# Reading mutations in a minibinder against a Campylobacter CAAX protease

The target is a CAAX protease from Campylobacter, or possibly one domain of it. Its site spans helices, strands and loops, and the 93-residue binder faces it mainly with its second and third helices.

Target sequence: MITNKIIRDINNLLSRERLKYYNDSIEEHDRNLNLIAQITPNMAMIEISIRNIVDFYLKQEIRSDWIVDPINEYIRNEKENIDSRFKSSQLTHEQYLSNFSFGKIVHLALSEEYNLGKEIFTNLNLLDFTKYSKSNKNSYIYDNKKNNFDDIQKTEIILKLLLTIRNRCYHWENLLKTRTGNHNRKYPRITTNFKDVPKIETKINKDNFKSTYIGIDPSKIDAFLYDILNIFLLGVKSNFSRAQQ

Starting binder: SDDELREKLSTLIAVGKALQRLAKRAARAGDDRRFERLARNVASDARLFIPAARRLLRDPDNRGELESLKGEFFLLKFAVKDLVKAYRARRAS

The two are predicted to dock like this:
């Protein structure tokens, strides 16, 4: 009974190894799980919405059964992965869509072939990355000149951040961590590095880009997902400034 | 190419595992709470990086997994930089 009582202690049920990643703090571990629980419904709705938006446009670009009867090898490979996972080739279009890798949905949306970067989100003129971390900017440096992000670049940044948040939620990983930059400054760990050459700027020399980090502070993840769903997917413009002020 | 990507990913997974082991040993050997925390951050980031690299290895044309892995690789590099900086500062004092 004493041995069974020892294992039934919360510190033992969570394991010492897991707690080490939370500074040996059950409270810090619980805060992370509460944050995941708080944000997961909105994260799920955002993913479902993006899948359906991409599906809407791909049905127009390709045809209504574009997964069931794949037009190219990229889509066919993912259909075959789904068929293997479910041991069936008789899934409906909606079942294929819901099981299509989200990363591959993002790829199709941003591909040169379909070029849906302007179609996924709306109201991007209202997007201010500084709302989600003081270290963020709404621009990048190219050839020593400041350039505002365009809608395709904003879409790519949002999608990269969403993929990171989703991955952490799916694995119950610590969303509360920060990273330490130069001079011991703290930066959000949920971040992306805008240094890649945008597809629409094919003549840009990559060596002229400076790294620009866009991140989401842990305390702002809920607000970020709320804004993505309500302003940039659903299109509720007037509530954005009031809700964030 | 796919073969080049697969070879690079396999190498990065091996490096990630080695970093994880070294960081755990550094955390146990540390008598400085800050140094232990930095070592645990490297181990934690390696634990996230390794599965991400394996997912991409299984599905190399998945752009979302590639972007996720780039993010994890960047964070792991930053954690290692912080730990090495702290190690050098301890030796200099």
């Amino acid at each position: 009974m004493i041995t069974n009582k020892i294992i039934r202690d919360i510190n033992n049920l969570l394991s010492r190894e897991r707690l080490k990643y939370y500074n040996d703090s059950i409270e810090e571990h619980d805060r992370n799980l509460n944050l995941i629980a708080q944000i997961t419904p909105n994260m799920a709705m955002i993913e479902i919405s993006i899948r359906n938006i991409v599906d809407f446009y791909l049905k127009q670009e390709i045809r209504s059964d574009w997964i069931v009867d794949p037009i190219n090898e990229y889509i066919r490979n993912e259909k075959e992965n789904i068929d293997s996972r479910f041991k069936s080739s008789q899934l409906t279009h909606e079942q294929y869509l819901s099981n299509f890798s989200f990363g591959k949905i993002v790829h199709l949306a941003l591909s040169e072939e379909y070029n849906l970067g302007k179609e996924i989100f709306t109201n991007l003129n209202l997007l201010d990355f500084t709302k989600y971390s003081k270290s963020n900017k709404n621009s990048y440096i190219y050839d020593n000149k400041k350039n505002n992000f365009d809608d395709i670049q904003k879409t790519e940044i949002i999608l990269k951040l969403l993929l990171t948040i989703r991955n952490r939620c799916y694995h119950w990983e610590n969303l509360l961590k920060t990273r330490t930059g130069n001079h011991n400054r703290k930066y959000p760990r949920i971040t992306t590095n805008f240094k890649d050459v945008p597809k629409i700027e094919t003549k840009i020399n990559k060596d002229n880009f400076k790294s620009t980090y866009i991140g989401i502070d842990p305390s702002k993840i809920d607000a970020f997902l709320y804004d993505i769903l309500n302003i940039f997917l659903l299109g509720v413009k007037s509530n954005f400034s009031r809700a964030q002020q | 190419s796919d073969d080049e990507l697969r070879e690079k990913l396999s190498t990065l997974i091996a490096v990630g595992k080695a970093l994880q082991r070294l960081a755990k040993r550094a955390a146990r050997a540390g008598d400085d709470r800050r140094f232990e925390r930095l070592a645990r951050n490297v181990a934690s980031d390696a634990r996230l990086f390794i599965p991400a690299a394996r997912r991409l290895l299984r599905d190399p044309d998945n752009r979302g997994e590639l972007e996720s892995l780039k993010g994890e690789f960047f964070l792991l590099k930053f954690a290692v930089k912080d730990l090495v900086k702290a190690y050098r500062a301890r030796r200099a004092s």

Every structure and binding effect here is predicted by computer, and none is measured. Each candidate is made from the best design so far, the incumbent, and compared with it. Mutated residues belong to the binder, and their contact partners to the target.

## Alanine 43 to tryptophan, arginine 47 to phenylalanine

On helix 2, Ala43 grazes target Tyr21 and Arg47 rests against it. How does this candidate fare against the starting design?

Result: It is predicted to fare better and becomes the incumbent. Trp43 lies against Glu17 and Lys20, while Phe47 keeps the Tyr21 contact. Aromatic rings probably cover this target helix more fully, though neither mutation is tested alone.

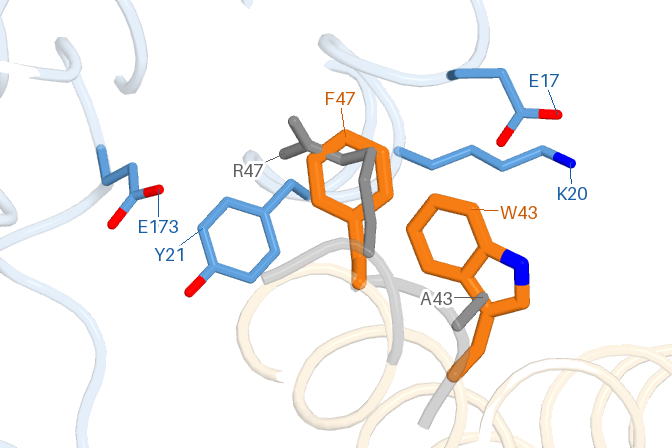
Alanine 43 to tryptophan and arginine 47 to phenylalanine, with old side chains gray, new ones orange, and target Glu17, Lys20 and Tyr21 blue. These views use one predicted model apiece and draw its polar contacts as dashes; the text goes by what most predictions agree on, which may be fewer bonds.

## Serine 44 to glutamate

Ser44, on helix 2, touches target Tyr21. How would glutamate change the binder's engagement?

Result: It greatly strengthens predicted engagement and is carried forward. Glu44 keeps Tyr21 and forms salt bridges with Lys177 and Arg189. The longer, negative side chain appears to reach a positive patch that serine leaves unpaired.

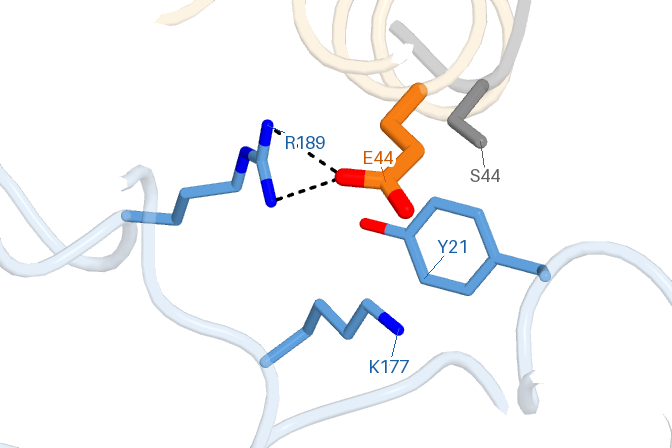
Serine 44 to glutamate, with target Tyr21, Lys177 and Arg189.

## Arginine 37 to tryptophan, aspartate 61 to leucine

Arg37, on helix 2, hydrogen-bonds to target Asn184 and the backbone of Thr180 and Gly181. Loop residue Asp61 leans on Tyr74. Is binding tighter, looser or the same?

Result: Looser, by prediction, so the incumbent stays. Trp37 touches Thr180 without those hydrogen bonds, and Leu61 meets Asn77. Losing arginine's polar contacts may contribute.

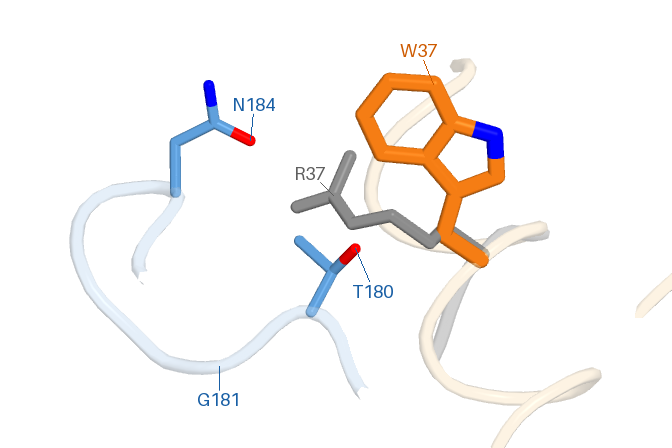
Arginine 37 to tryptophan, with target Thr180, Gly181 and Asn184.

## Glutamate 65 to alanine, leucine 66 to methionine

On helix 3, Glu65 hydrogen-bonds to target Asn167, while Leu66 has no lasting partner. Is this candidate a weaker or stronger partner?

Result: Much weaker, the prediction suggests, and it is set aside. Neither new residue holds onto the target, and binder Glu44 loses its bridge to Arg189. Removing the Asn167 bond is a plausible cause, though methionine may also matter.

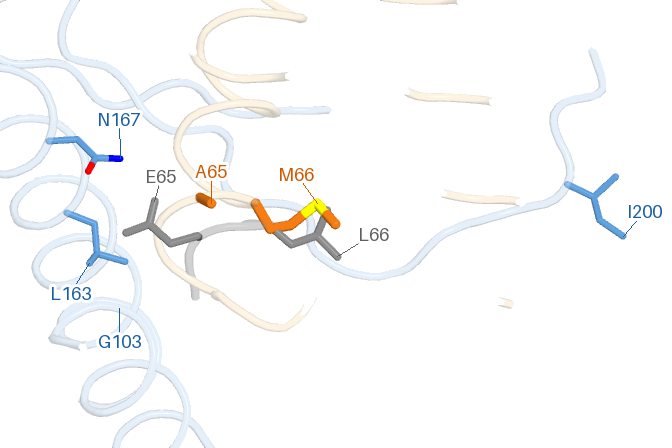
Glutamate 65 to alanine and leucine 66 to methionine, with target Gly103, Leu163 and Asn167.

## Leucine 38 to glycine, aspartate 45 to asparagine

On helix 2, Leu38 brushes target Thr180 and Asn182, and Asp45 forms a salt bridge with Arg189. Does the candidate hold less predicted affinity than the incumbent, or more?

Result: It is predicted to hold less and is dropped. Gly38 loses contact, and Asn45 only skims Arg189. Neutralizing the acid probably costs attraction, and glycine may destabilize the helix.

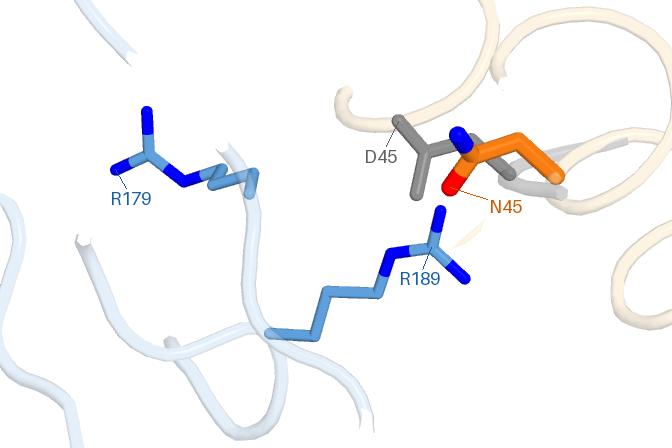
Aspartate 45 to asparagine, with target Arg179 and Arg189.

## Arginine 34 to leucine, glycine 64 to isoleucine

Arg34, on helix 2, hydrogen-bonds to target Asn182. Gly64, on helix 3, lightly touches Gly103, His107 and Leu163. How does this pair fare?

Result: It fares far worse in the prediction and is discarded. Leu34 cannot keep the hydrogen bond, Ile64 presses against Val106, and binder Glu67 loses its bridge to Lys160. Bulk at position 64 may disturb a close fit.

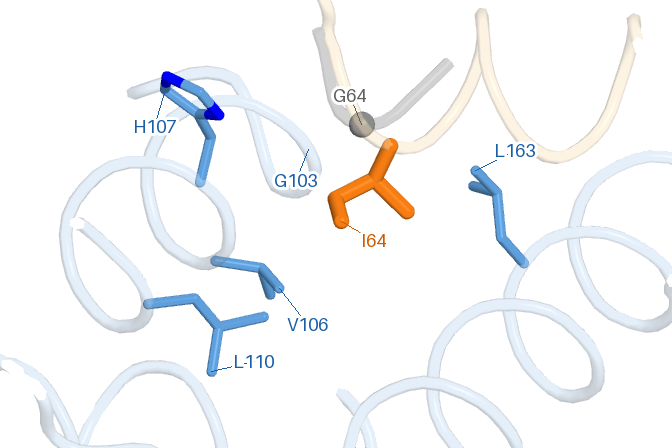
Glycine 64 to isoleucine, with target Gly103, Val106 and His107.

## Glutamate 67 to methionine

Glu67, on helix 3, lies along target Lys160 in a salt bridge. How would methionine change engagement?

Result: It leaves predicted engagement about unchanged, and glutamate stays. Met67 rests against Leu110 and Lys160, so nonpolar contact may offset the lost charge pair.

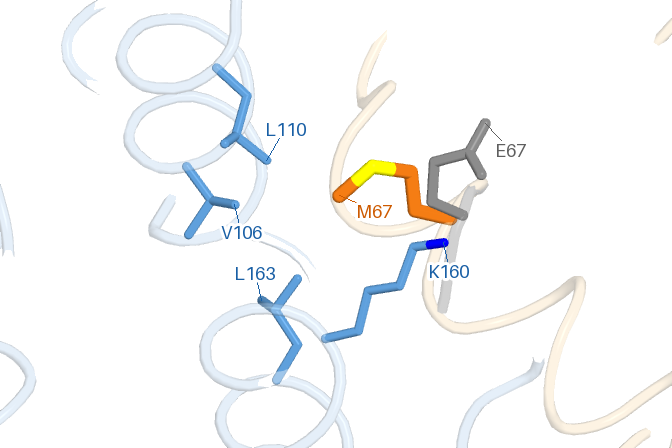
Glutamate 67 to methionine, with target Leu110 and Lys160.

## Glutamate 44 to serine, aspartate 45 to isoleucine

Glu44 bridges to target Lys177 and Arg189, and Asp45 to Arg189. What is the verdict: tighter, looser or the same?

Result: Far looser, as computed, and the pair is rejected. The candidate cannot be placed reliably on the target, so its contacts are unknown. Stripping these acids presumably leaves the positive patch unmatched.

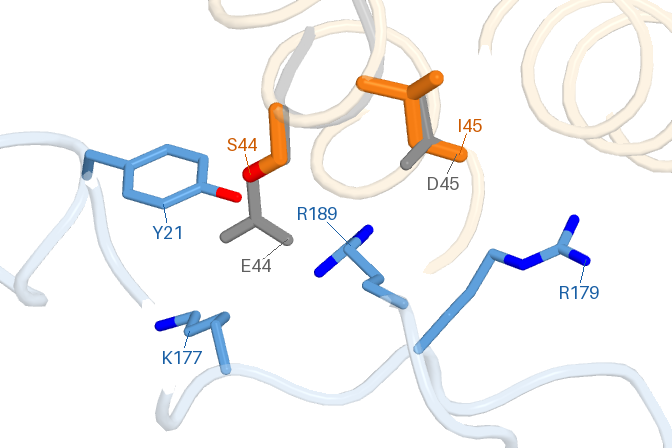
Glutamate 44 to serine and aspartate 45 to isoleucine, overlaid on the incumbent's pose beside target Lys177, Arg179 and Arg189.

## Glycine 64 to serine, lysine 70 to tyrosine

On helix 3, Gly64 grazes target Gly103, His107 and Leu163, while Lys70 makes no consistent contact. Does this make a stronger or weaker partner?

Result: A much weaker one in the model, so the incumbent stands. Ser64 makes a backbone hydrogen bond with Asn167, Tyr70 finds no partner, and binder Asp61 leaves Tyr74. Even a small side chain at 64 may shift the fit, although tyrosine could share the blame.

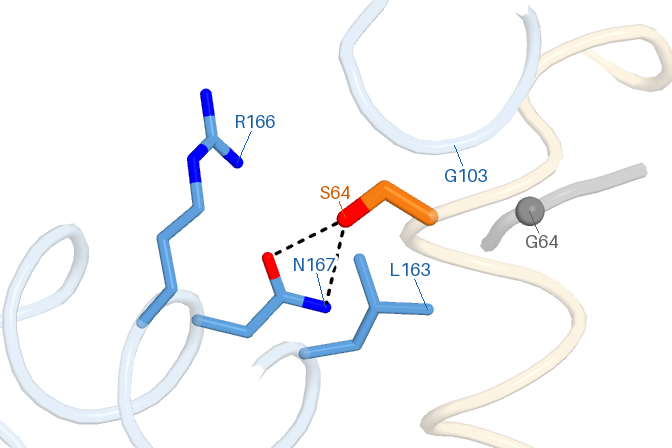
Glycine 64 to serine, with the old binder overlaid on the new pose near target Gly103, Leu163 and Asn167.

## Aspartate 59 to asparagine, phenylalanine 73 to aspartate

Loop residue Asp59 pairs with target Lys104 but sits near the similarly charged Glu78. Phe73, on helix 3, has no regular target contact. How does the candidate fare?

Result: It is predicted to fare far worse and is not kept. Asn59 merely brushes Asn81 and Lys104, and Asp73 stays off the interface. Besides the lost bridge, replacing a hydrophobic ring with a charge may harm the binder's own fold.

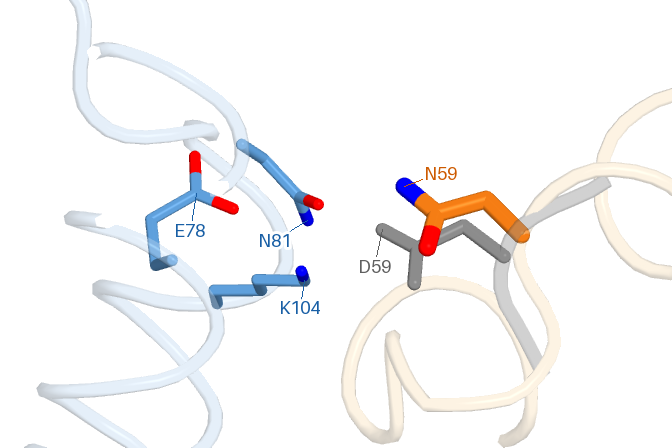
Aspartate 59 to asparagine, with target Glu78, Asn81 and Lys104.

## Glutamate 65 to aspartate, phenylalanine 78 to tryptophan

On helix 3, Glu65 hydrogen-bonds to target Asn167 and Phe78 lies against Arg179. How does this pair fare against the incumbent?

Result: It fares better in the prediction and becomes the incumbent. Asp65 preserves the Asn167 bond, while Trp78 spans Arg179 and Tyr187. The wider ring may add useful packing, or the shorter acid may fit better, or both.

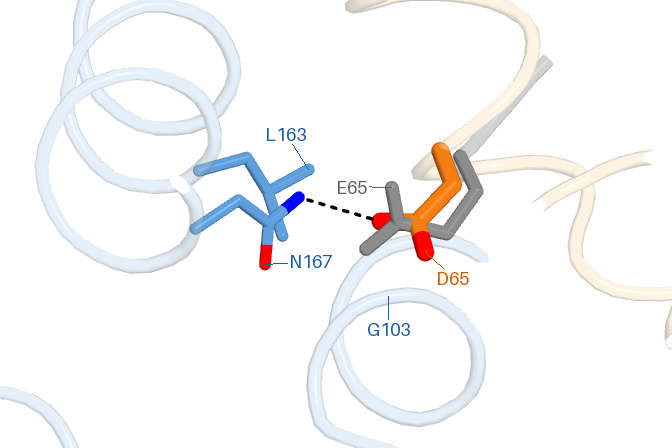
Glutamate 65 to aspartate, with target Gly103, Leu163 and Asn167.

## Leucine 48 to alanine, lysine 70 to alanine

Leu48, on helix 2, nestles against target Tyr21 and Arg189, while Lys70 lacks a steady partner. How would the alanines change engagement?

Result: They weaken modelled engagement and are dropped. Ala48 hardly reaches those residues, and Ala70 remains unengaged. Lost packing at 48 seems the likelier cause.

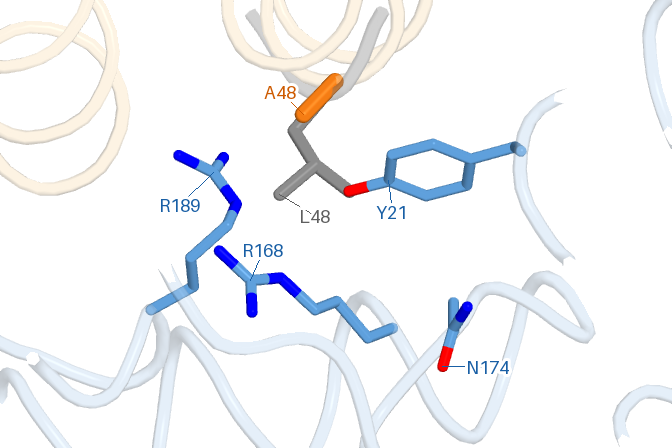
Leucine 48 to alanine, with target Tyr21 and Arg189.

## Lysine 24 to aspartate

Lys24, on helix 1, sits near another positive charge, target Lys20. Is binding with aspartate tighter, looser or the same?

Result: About the same, by prediction, and lysine stays. Asp24 does form a salt bridge with Lys20, but perhaps water screens the pair enough that it adds little.

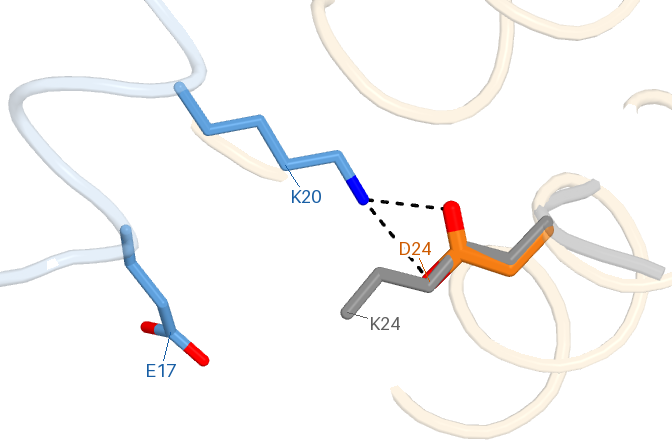
Lysine 24 to aspartate, with target Glu17 and Lys20.

## Aspartate 65 to serine

Asp65 hydrogen-bonds to target Asn167. Is the serine candidate a weaker or stronger partner?

Result: Much weaker, as predicted here, so aspartate remains. Ser65 scarcely reaches Asn167, which bonds instead to binder Gly64 and Ser68, and binder Asn62 comes away from Gly103 and Lys104. An acid at 65 probably helps seat this end of helix 3.

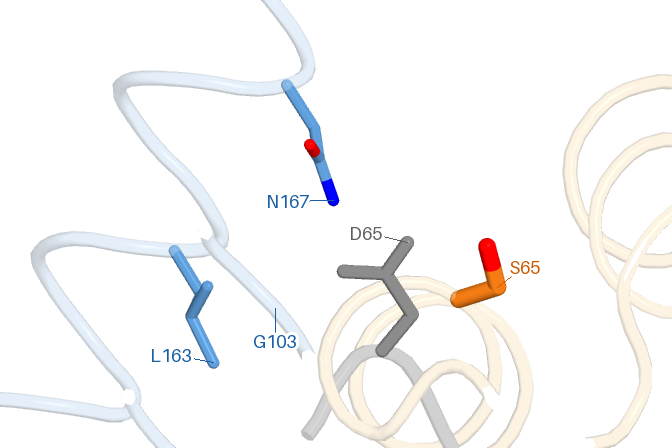
Aspartate 65 to serine, with target Gly103 and Asn167.

## Proline 51 to histidine, leucine 75 to glutamine

Pro51, on helix 2, skims target Glu173. Leu75, on helix 3, rests on Arg189 and Thr191. Does the candidate retain more or less predicted affinity?

Result: It is computed to retain far less and is rejected. His51 still only skims Glu173, while Gln75 trades leucine's packing for a hydrogen bond to Arg179, which loses its bridge to binder Asp45. Glutamine may disrupt this arginine patch, though replacing proline could also reshape helix 2.

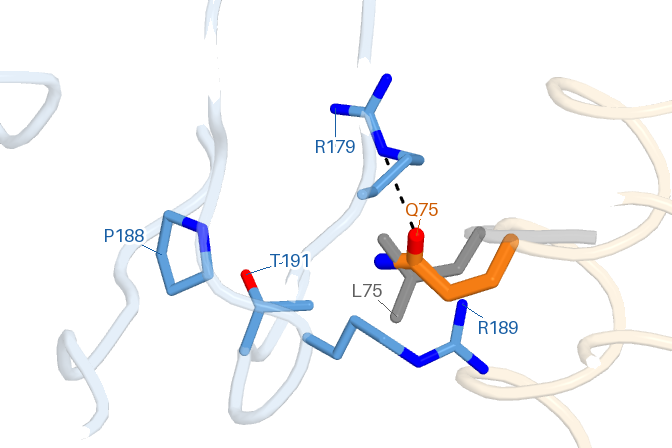
Leucine 75 to glutamine, with target Arg179, Arg189 and Thr191.

## Aspartate 45 to tryptophan

In the incumbent, Asp45 bridges to target Arg179 and Arg189. How does tryptophan fare here?

Result: It is predicted to fare far worse and is discarded. No dependable arrangement of the complex emerges. A large neutral ring cannot balance the arginines and may also crowd them.

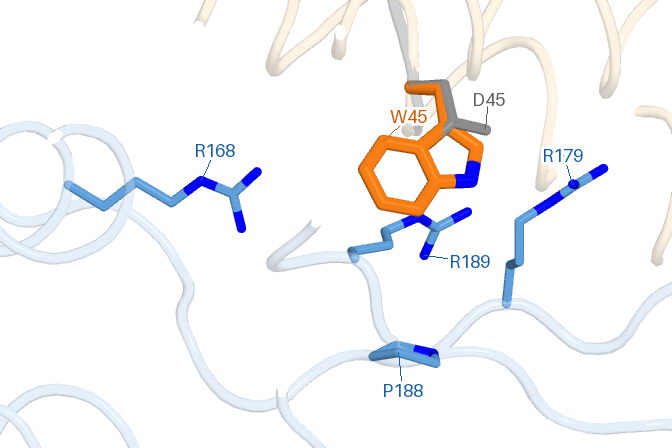
Aspartate 45 to tryptophan, overlaid on the incumbent's pose beside target Arg179 and Arg189.

## Aspartate 45 to valine, arginine 63 to aspartate

Asp45 pairs with those same arginines, and Arg63, on helix 3, leans on target His107. How would these mutations change engagement?

Result: They greatly weaken predicted engagement and are not kept. Val45 only grazes Arg189, while Asp63 touches Gly103 and hydrogen-bonds to His107. The missing charge at 45 is the likely cost, consistent with the other replacements there, but Asp63 is not tested alone.

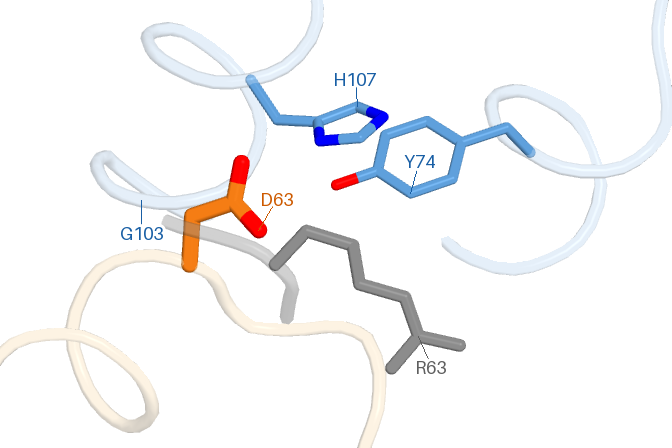
Arginine 63 to aspartate, with target Gly103 and His107.

## Arginine 40 to tyrosine, leucine 48 to glutamate

On helix 2, Arg40 hydrogen-bonds to target Asn23 and the Lys20 backbone, and Leu48 contacts Tyr21 and Arg189. Tighter, looser or the same?

Result: Looser in the model, so the incumbent stays. Tyr40 loses the Asn23 bond, while Glu48 bonds to Tyr21 and bridges to Arg168 and Arg189. These gains leave the outcome poorly explained, though binder Leu75 does lose contact with Arg189.

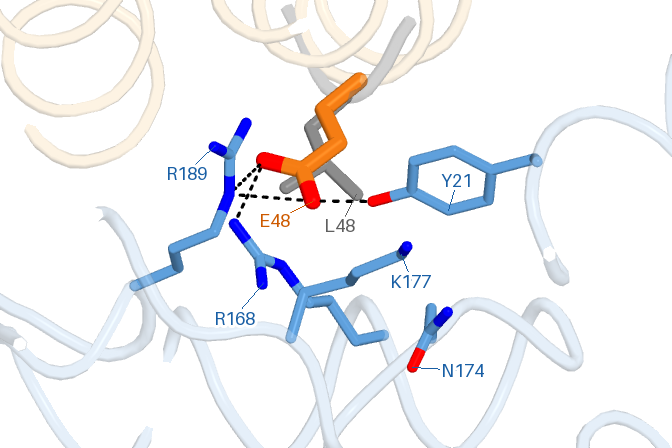
Leucine 48 to glutamate, with target Tyr21, Arg168 and Arg189.

## The resulting design

The best design overall carries Trp43, Glu44, Phe47, Asp65 and Trp78, and is predicted to bind far better than the start.

Final binder: SDDELREKLSTLIAVGKALQRLAKRAARAGDDRRFERLARNVWEDAFLFIPAARRLLRDPDNRGDLESLKGEFFLLKWAVKDLVKAYRARRAS

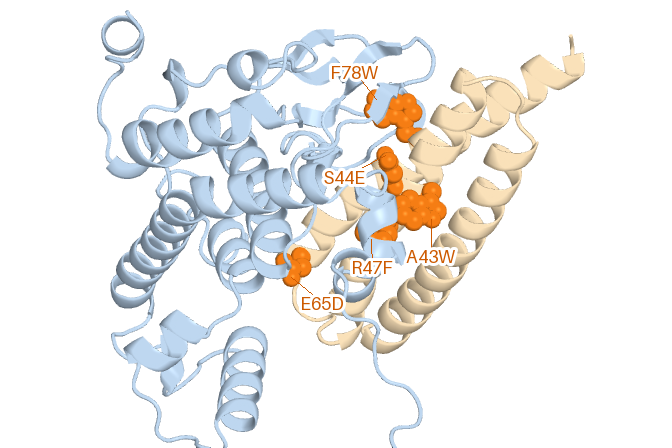
The whole complex, with the target pale blue, the binder pale orange and side chains that differ from the start as orange spheres.

## What this target wants

The predictions most clearly favor acids at binder positions 44 and 45, facing target Lys177, Arg179 and Arg189, and another at 65, facing Asn167. Paired mutations suggest, less firmly, aromatic rings at binder positions 43, 47 and 78, leucines at 48 and 75, hydrogen-bonding arginines at 34, 37 and 40, and glycine at 64.

They disfavor neutralizing those acids, shrinking Leu48, making either leucine polar, or adding a side chain at 64. Binder positions 24 and 67 tolerate the changes tried, so a salt bridge's predicted value depends on where it sits.